The starting design is a nanobody raised on the computer screen against a helix-turn-helix domain-containing protein from Eubacteriales, and it lies against a helical face of that target. Every structure and binding outcome here comes from computation, not measurement.

Target: MSAHELVKRIRLSLGLSQMAFAQQMHVSFSTISRWENGHAQPNRLAIITLIDLCQKEQTCLELLPDLQVLSGNKSILS

Starting nanobody: QVQLQESGGGLVAAGGSLRLSCAASGNINDLLIIGWYRQAPGKERELVASISVLGRTSYADSVKGRFTISRDNAKNTVYLAMASLKPEDTAVYYCAASDDIRGLIYPGNPRFYDYWGQGTQVTVSS

Computed backbone of the complex, before any changes:
């Protein structure tokens, strides 16, 4: 699953607007927009925050393996 | 490299309280999850409580409402406040930590914790 699809799916599963999601993620609205449009990638702290938020709300738990892959893609160019 | 040191264990009567401390040698903000495990004689280690780098707590069903995990970043220390103790809580309690995302996703799997304390004995008499 692409990073932009994953981020958007998590937000919708949490039932949040992009503005409310930005507040929960401690980033700007424009950052959320760029993540969901594929113009930027969430960094490691953002991925950790997404995992923690899914765990806290007990939703989108089926997406946690995709977040792990996004965070730990260590061997693409080794 | 993180070293963990538990303290605060001891003998307590049933219904009593104890507070365990876990002091870390490194900055606890570099750890994604910190947990308290316990192991009774002849049993496997089990996760009792965990706290994430962002402050999210989780508890085993057997201790919910009785135990509270907390962290003090200024003191680089994690606490386990144990109340209404039962003889069944008798165990060696271990502080464990992970800087691995798999530990954050699966906090009940001890294989994802790389840092362990030596353990502190808690004994609850009837």
């Amino acid at each position: 699953m692409s990073a932009h699809e994953l981020v958007k799916r998590i937000r919708l599963s949490l039932g949040l607007s992009q503005m409310a999601f930005a507040q929960q993620m401690h980033v700007s609205f424009s950052t959320i927009s760029r993540w969901e449009n594929g113009h930027a990638q969430p960094n490691r702290l953002a991925i950790i925050t997404l995992i923690d938020l899914c765990q806290k709300e007990q939703t989108c738990l089926e997406l946690l393996p995709d977040l792990q892959v996004l965070s730990g893609n260590k061997s693409i160019l080794s | 490299q993180v070293q963990l040191q538990e303290s605060g264990g001891g003998l307590v009567a049933a219904g009593g309280s104890l507070r365990l401390s876990c002091a870390a040698s490194g900055n606890i903000n570099d750890l994604l999850i910190i947990g308290w495990y316990r192991q009774a004689p002849g049993k496997e280690r089990e996760l009792v409580a965990s706290i994430s780098v962002l402050g999210r707590t989780s508890y085993a069903d057997s201790v919910k409402g009785r135990f509270t995990i907390s962290r003090d970043n200024a003191k680089n220390t994690v606490y386990l406040a144990m109340a209404s103790l039962k003889p069944e809580d008798t165990a060696v309690y271990y502080c464990a930590a992970s800087d691995d995302i798999r530990g954050l996703i699966y906090p009940g799997n001890p294989r994802f914790y790389d840092y362990w304390g030596q353990g502190t004995q808690v004994t609850v008499s009837s």

Residues are numbered sequentially along each chain, without antibody numbering. In the binder's CDR1, Leu32 rests on target Ile48. In CDR2, Ser52 hydrogen-bonds to target Asp52, with Leu54 and Arg56 also meeting that residue. In CDR3, Ile101, Leu104 and Ile105 gather around target Ile51, and the backbone at 104 and 105 hydrogen-bonds to target Gln55.

## Step 1: D99S/I101A/L104Y

Does the D99S/I101A/L104Y variant bind more tightly than the running best, our starting design? No; predicted binding is weaker. In CDR3, Asp99 only grazes target Arg44, while Ile101 meets Ile51 and Gln68, and Leu104 meets Ile48 and Ile51. Shrinking one nonpolar side chain and enlarging another may spoil the fit, but the variant cannot be placed reliably, and no single edit can be blamed.

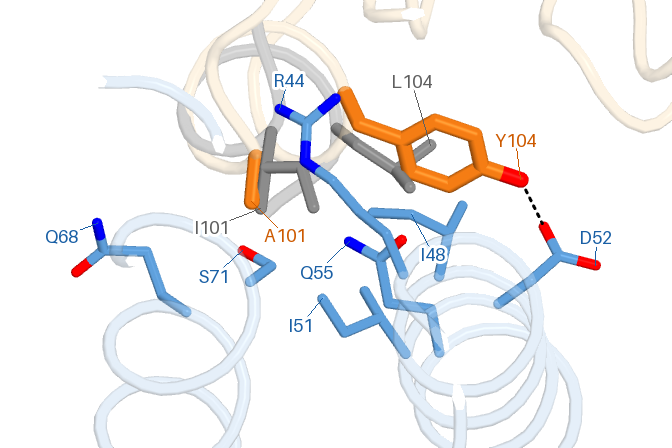
L104Y and I101A near target Ile48, Ile51 and Gln68, with old side chains gray, new ones orange and target residues blue. Each close-up shows one of several predicted models, with close polar atoms joined by dashes; the description keeps to bonds found in a majority of the models.

## Step 2: G108A

How does G108A look for binding? Unremarkable, with predicted binding about the same. Neither glycine nor alanine at this CDR3 position keeps steady contact with the target, so the added methyl has little to offer.

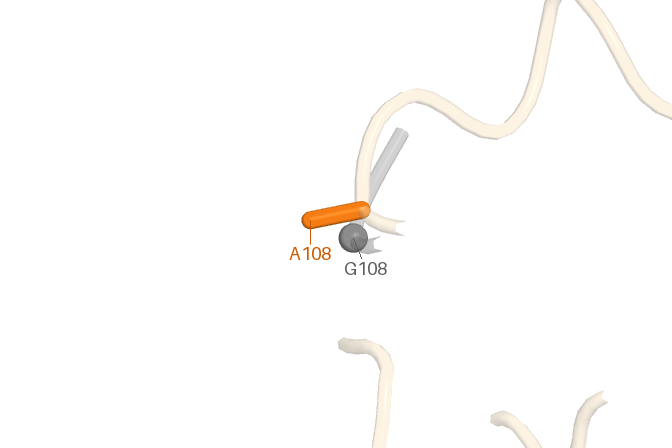
G108A, with no target residue close enough to draw.

## Step 3: D99Q

What's D99Q likely to do to binding? Likely little or nothing. Glutamine only brushes target Arg44, as aspartate does. Opposite charges can attract, but this pair seems too peripheral to matter.

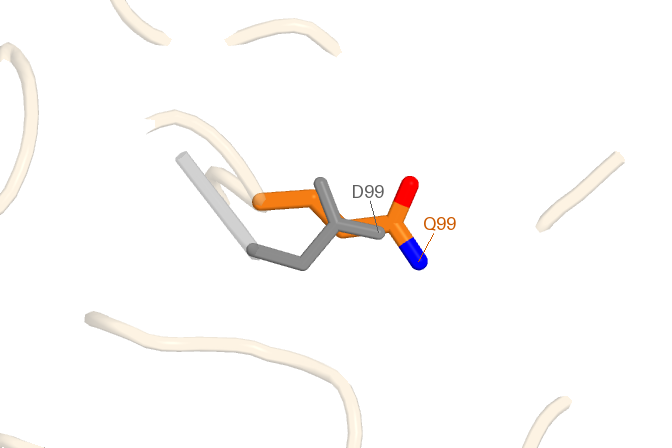
D99Q, with no target residue near enough to appear.

## Step 4: L54P

Does L54P tighten binding? No; it is predicted to be far weaker, and the binder's position becomes uncertain. Leu54 lies against target Thr49 and Asp52. Proline has less reach and restricts the backbone, so it may both lose that contact and distort CDR2.

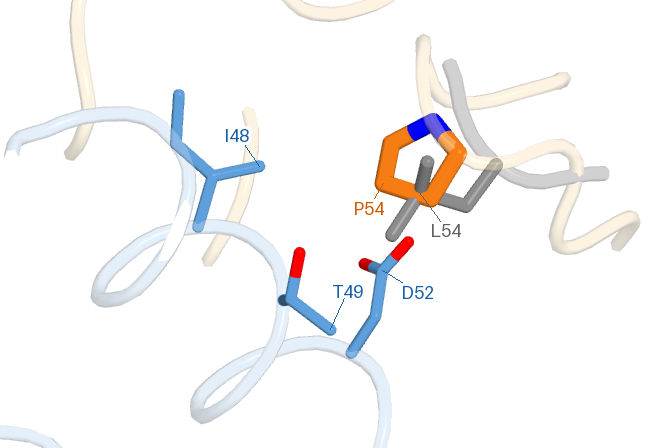
L54P beside target Ile48, Thr49 and Asp52.

## Step 5: S52P/I101V/L104I

How does S52P/I101V/L104I look? Poor; predicted binding deteriorates, with no dependable placement. Proline lacks the hydroxyl Ser52 offers target Asp52, while the CDR3 edits shorten one side chain and rebranch another beside target Ile51. Any of these could be responsible.

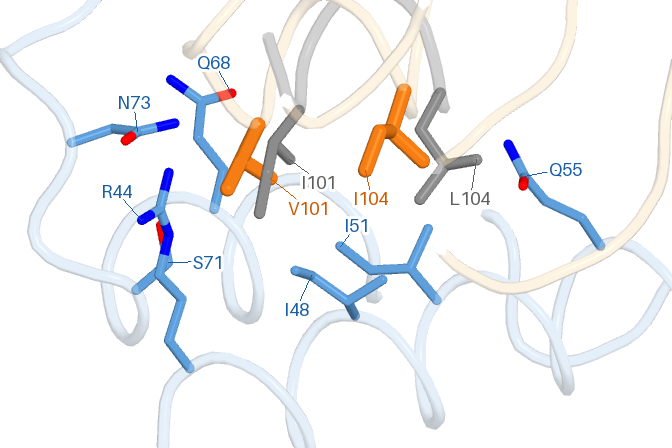
I101V and L104I near target Ile48, Ile51, Gln55 and Gln68.

## Step 6: R102K

What should we expect from R102K? Essentially unchanged binding is predicted. Lysine lies along target Gln68 just as arginine does, suggesting that either long, positive side chain serves at this CDR3 position.

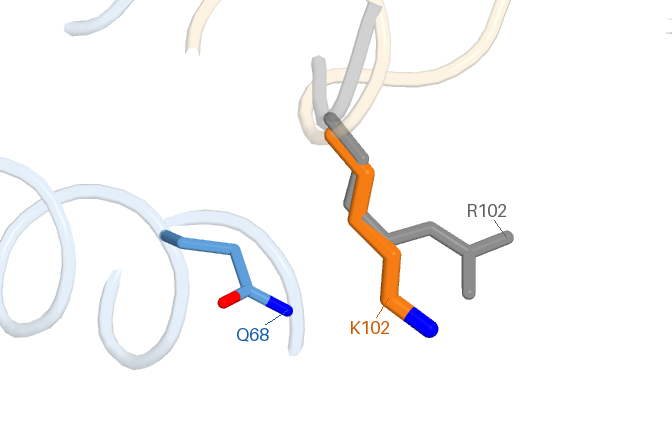
R102K next to target Gln68.

## Step 7: L32R/L104I/Y106M

Does L32R/L104I/Y106M bind more tightly than the running best? No; modelled binding is far weaker, and no reliable arrangement emerges. Leu32 and Leu104 both touch target Ile48, whereas CDR3's Tyr106 only skims Pro65. Arginine would bring charge to a nonpolar contact, a plausible cost that we cannot separate from the other edits.

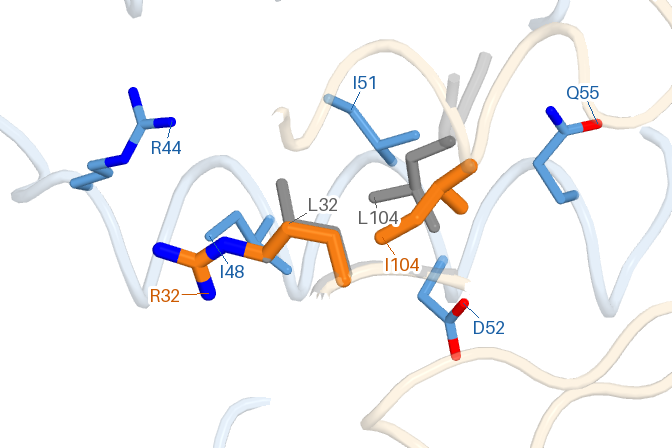
L104I and L32R laid onto the earlier design's pose, near target Arg44, Ile48 and Ile51.

## Step 8: L104P

How does L104P look for binding? Very poor; predicted binding falls sharply and the placement is uncertain. Leu104 covers target Ile48 and Ile51 while its backbone bonds to Gln55. Proline shortens the side chain, removes the backbone NH and constrains the loop, so it could disturb both roles.

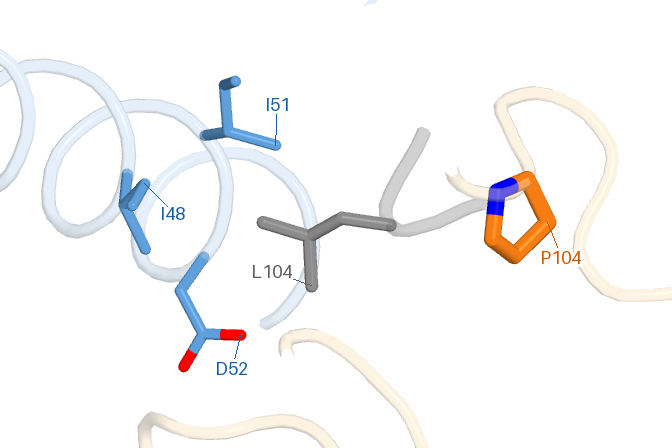
L104P laid onto the earlier design's pose, beside target Ile48, Ile51 and Asp52.

## Step 9: I101S

What's I101S likely to do to binding? Likely diminish it. Serine gives up isoleucine's contacts with target Ile51 and Gln68 and hydrogen-bonds to Ser71 instead, while binder Asp114 gains a salt bridge to target Lys74. These polar gains apparently fail to repay the lost packing, perhaps because exposed polar groups already interact well with water.

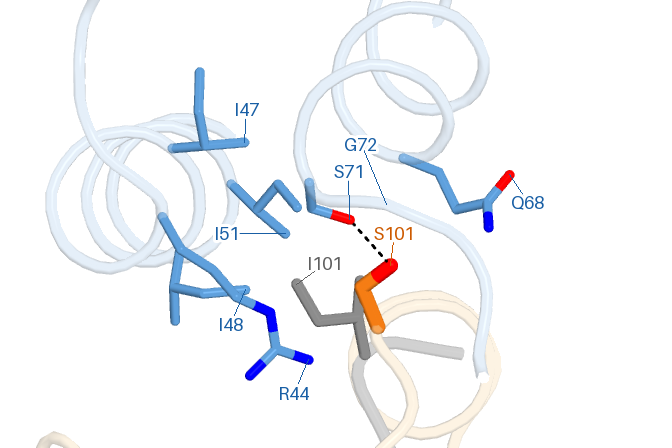
I101S among target Ile48, Ile51, Gln68 and Ser71.

## Step 10: L32Y

Does L32Y strengthen binding? No, predicted binding is essentially unchanged. Tyrosine keeps the contact with target Ile48, reaches Ile76 and hydrogen-bonds to the backbone of Lys74. Binder Val53 also meets Ile76. The ring evidently fits, but the contacts do not explain why it brings no gain.

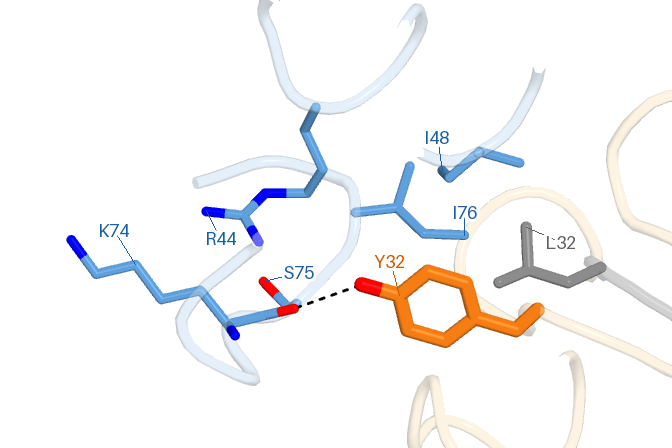
L32Y near target Ile48, Lys74 and Ile76.

## Step 11: I105Q

How does I105Q look? Very poor; computed binding deteriorates greatly, leaving no trustworthy placement. Ile105 nestles against target Ile51, Leu64 and Gln68, with its backbone bonded to Gln55. Glutamine's polar amide probably suits this largely greasy patch badly.

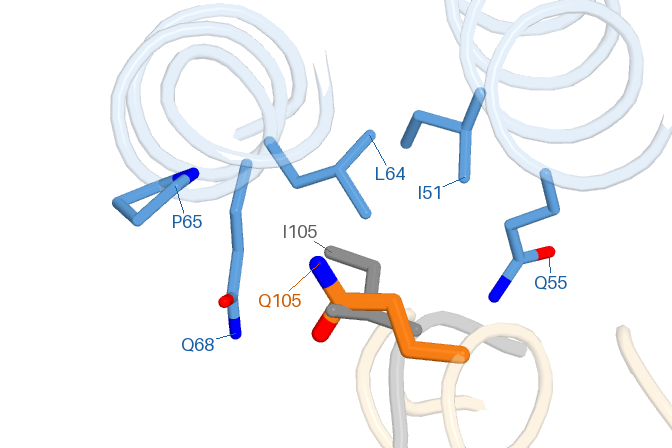
I105Q amid target Ile51, Gln55, Leu64 and Gln68.

## Step 12: Y106W

What's Y106W likely to do? Likely next to nothing for binding. The larger ring settles against target Pro65, which tyrosine only skims, but binder Ile101 loses touch with target Ile51. The gain and loss may cancel.

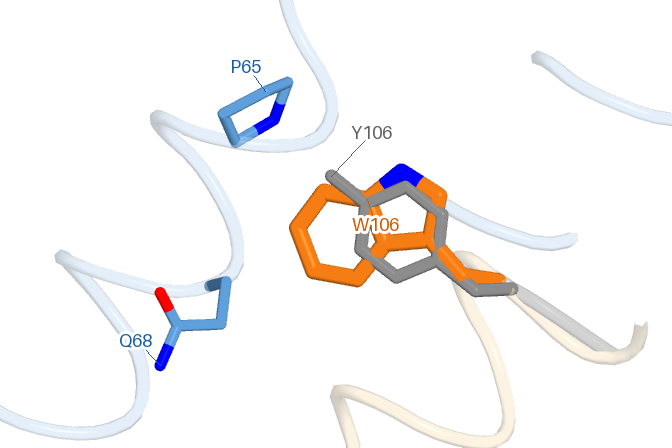
Y106W beside target Pro65 and Gln68.

## Step 13: L32I/R56T/S58T

Does L32I/R56T/S58T bind more tightly than the running best? Yes, it is predicted to, and it becomes the new running best. In CDR2, Arg56 lies across target Asp52, Gln55 and Lys56. Threonine lets go of Gln55, keeps Lys56 and hydrogen-bonds to Asp52. That bond, and the removal of a positive charge beside Lys56, may help, though this step cannot apportion credit. Neither serine nor threonine at 58 makes steady contact. Ile32 still touches target Ile48, but binder Leu104 no longer does.

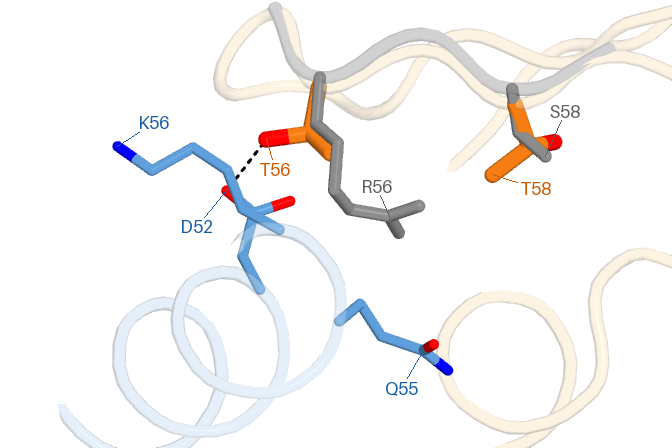
R56T and S58T, shown with target Asp52, Gln55 and Lys56.

## Step 14: V53I

How does V53I look on this new background? Unremarkable, with predicted binding about the same. Both side chains at this CDR2 position merely graze target Ile48, so the extra carbon seems to find little to hold.

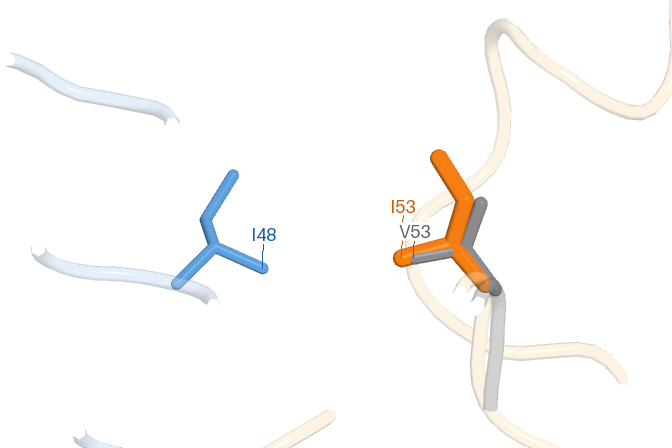
V53I near target Ile48.

## Step 15: L54R

What's L54R likely to do to binding? Likely weaken it. Arginine stays against target Asp52 and gains a hydrogen bond to His26, but loses leucine's contact with Thr49. Together with the proline result, this suggests that leucine's nonpolar fit matters more than a charge placed near Asp52.

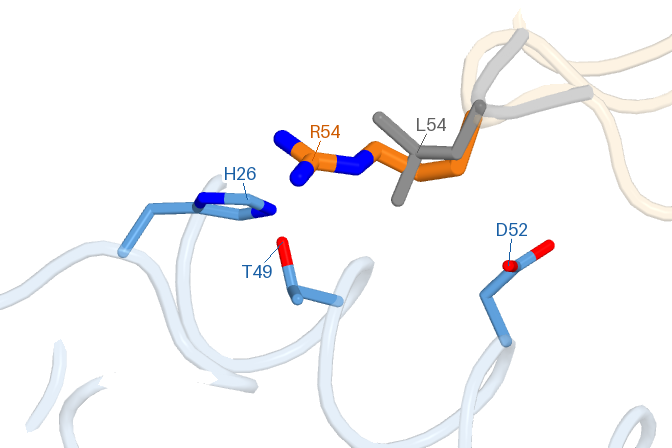
L54R near target His26, Thr49 and Asp52.

## Step 16: I32L

Does I32L tighten binding? Yes, predicted binding improves, and this variant becomes the running best. Either isomer touches target Ile48, but with leucine restored, binder Leu104 regains its own contact there. Leucine's branching may let CDR1 and CDR3 share that residue better. The earlier gain therefore seems to belong to R56T/S58T, which both stay.

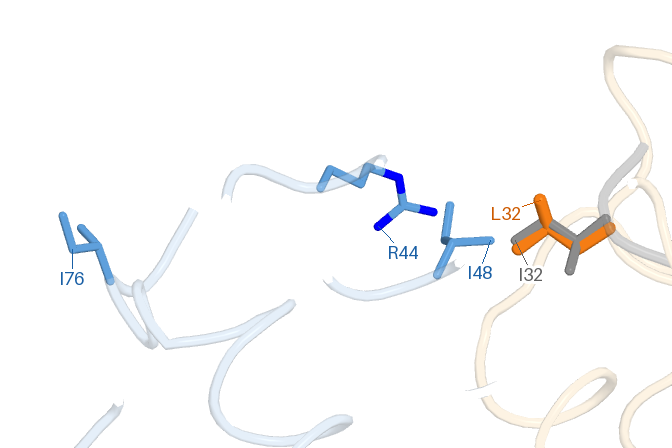
I32L near target Arg44, Ile48 and Ile76.

## Step 17: V53N/L104Q/Y106F

How does V53N/L104Q/Y106F look? Very poor; predicted binding drops steeply, and the binder has no reliable placement. Val53 and Tyr106 only brush target Ile48 and Pro65, respectively, whereas Leu104 sits squarely on Ile48 and Ile51. A polar glutamine there is the natural suspect, though it is not tested alone.

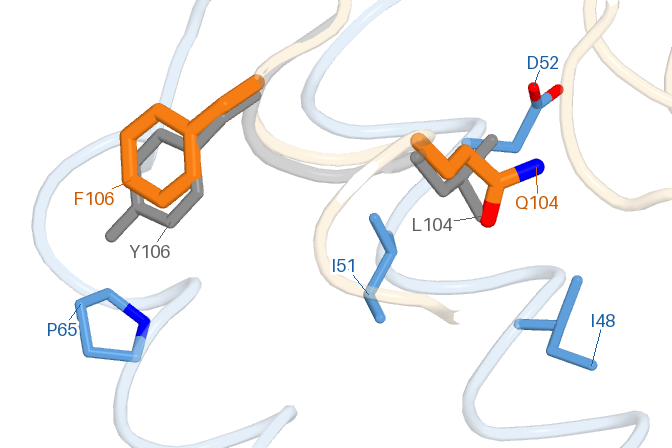
L104Q and Y106F laid onto the earlier design's pose, near target Ile48, Ile51 and Pro65.

## What this target wants

The overall best is the design from step 16, which differs from the start only by R56T/S58T. It is predicted to bind far better, with moderate confidence in the modelled interface.

Final nanobody: QVQLQESGGGLVAAGGSLRLSCAASGNINDLLIIGWYRQAPGKERELVASISVLGTTTYADSVKGRFTISRDNAKNTVYLAMASLKPEDTAVYYCAASDDIRGLIYPGNPRFYDYWGQGTQVTVSS

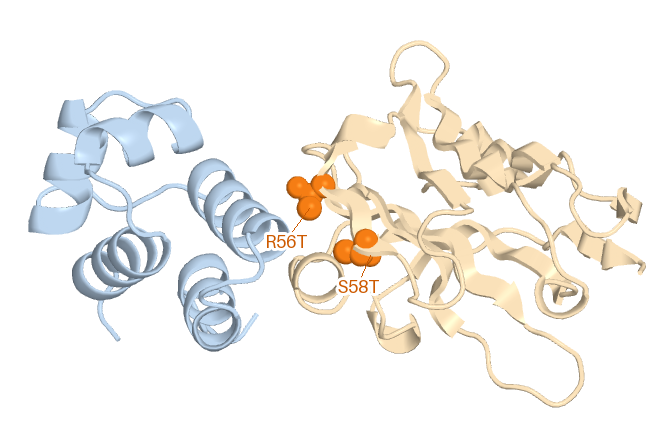
The final complex, with the target pale blue, the binder pale orange and side chains that differ from the start as orange spheres.

The predictions favor nonpolar side chains over the target's Ile48, Ile51 and Leu64. In the binder, that means Leu32, Leu104 and Ile105, with the backbone at 104 and 105 free to bond to target Gln55. Isoleucine is also favored over serine at 101, where it now meets target Arg44 and Ile48.

Around target Asp52, they favor hydroxyl groups from binder Ser52 and Thr56, with Leu54 reaching Thr49. Thr58 accompanies Thr56, and their effects are never separated. The single edits tried at binder positions 53, 99, 102, 106 and 108 make little predicted difference.

They disfavor proline at 54 or 104, arginine at 54, glutamine at 105 and isoleucine in place of Leu32. An added hydrogen bond or salt bridge, in these models, is a poor trade when it costs nonpolar packing.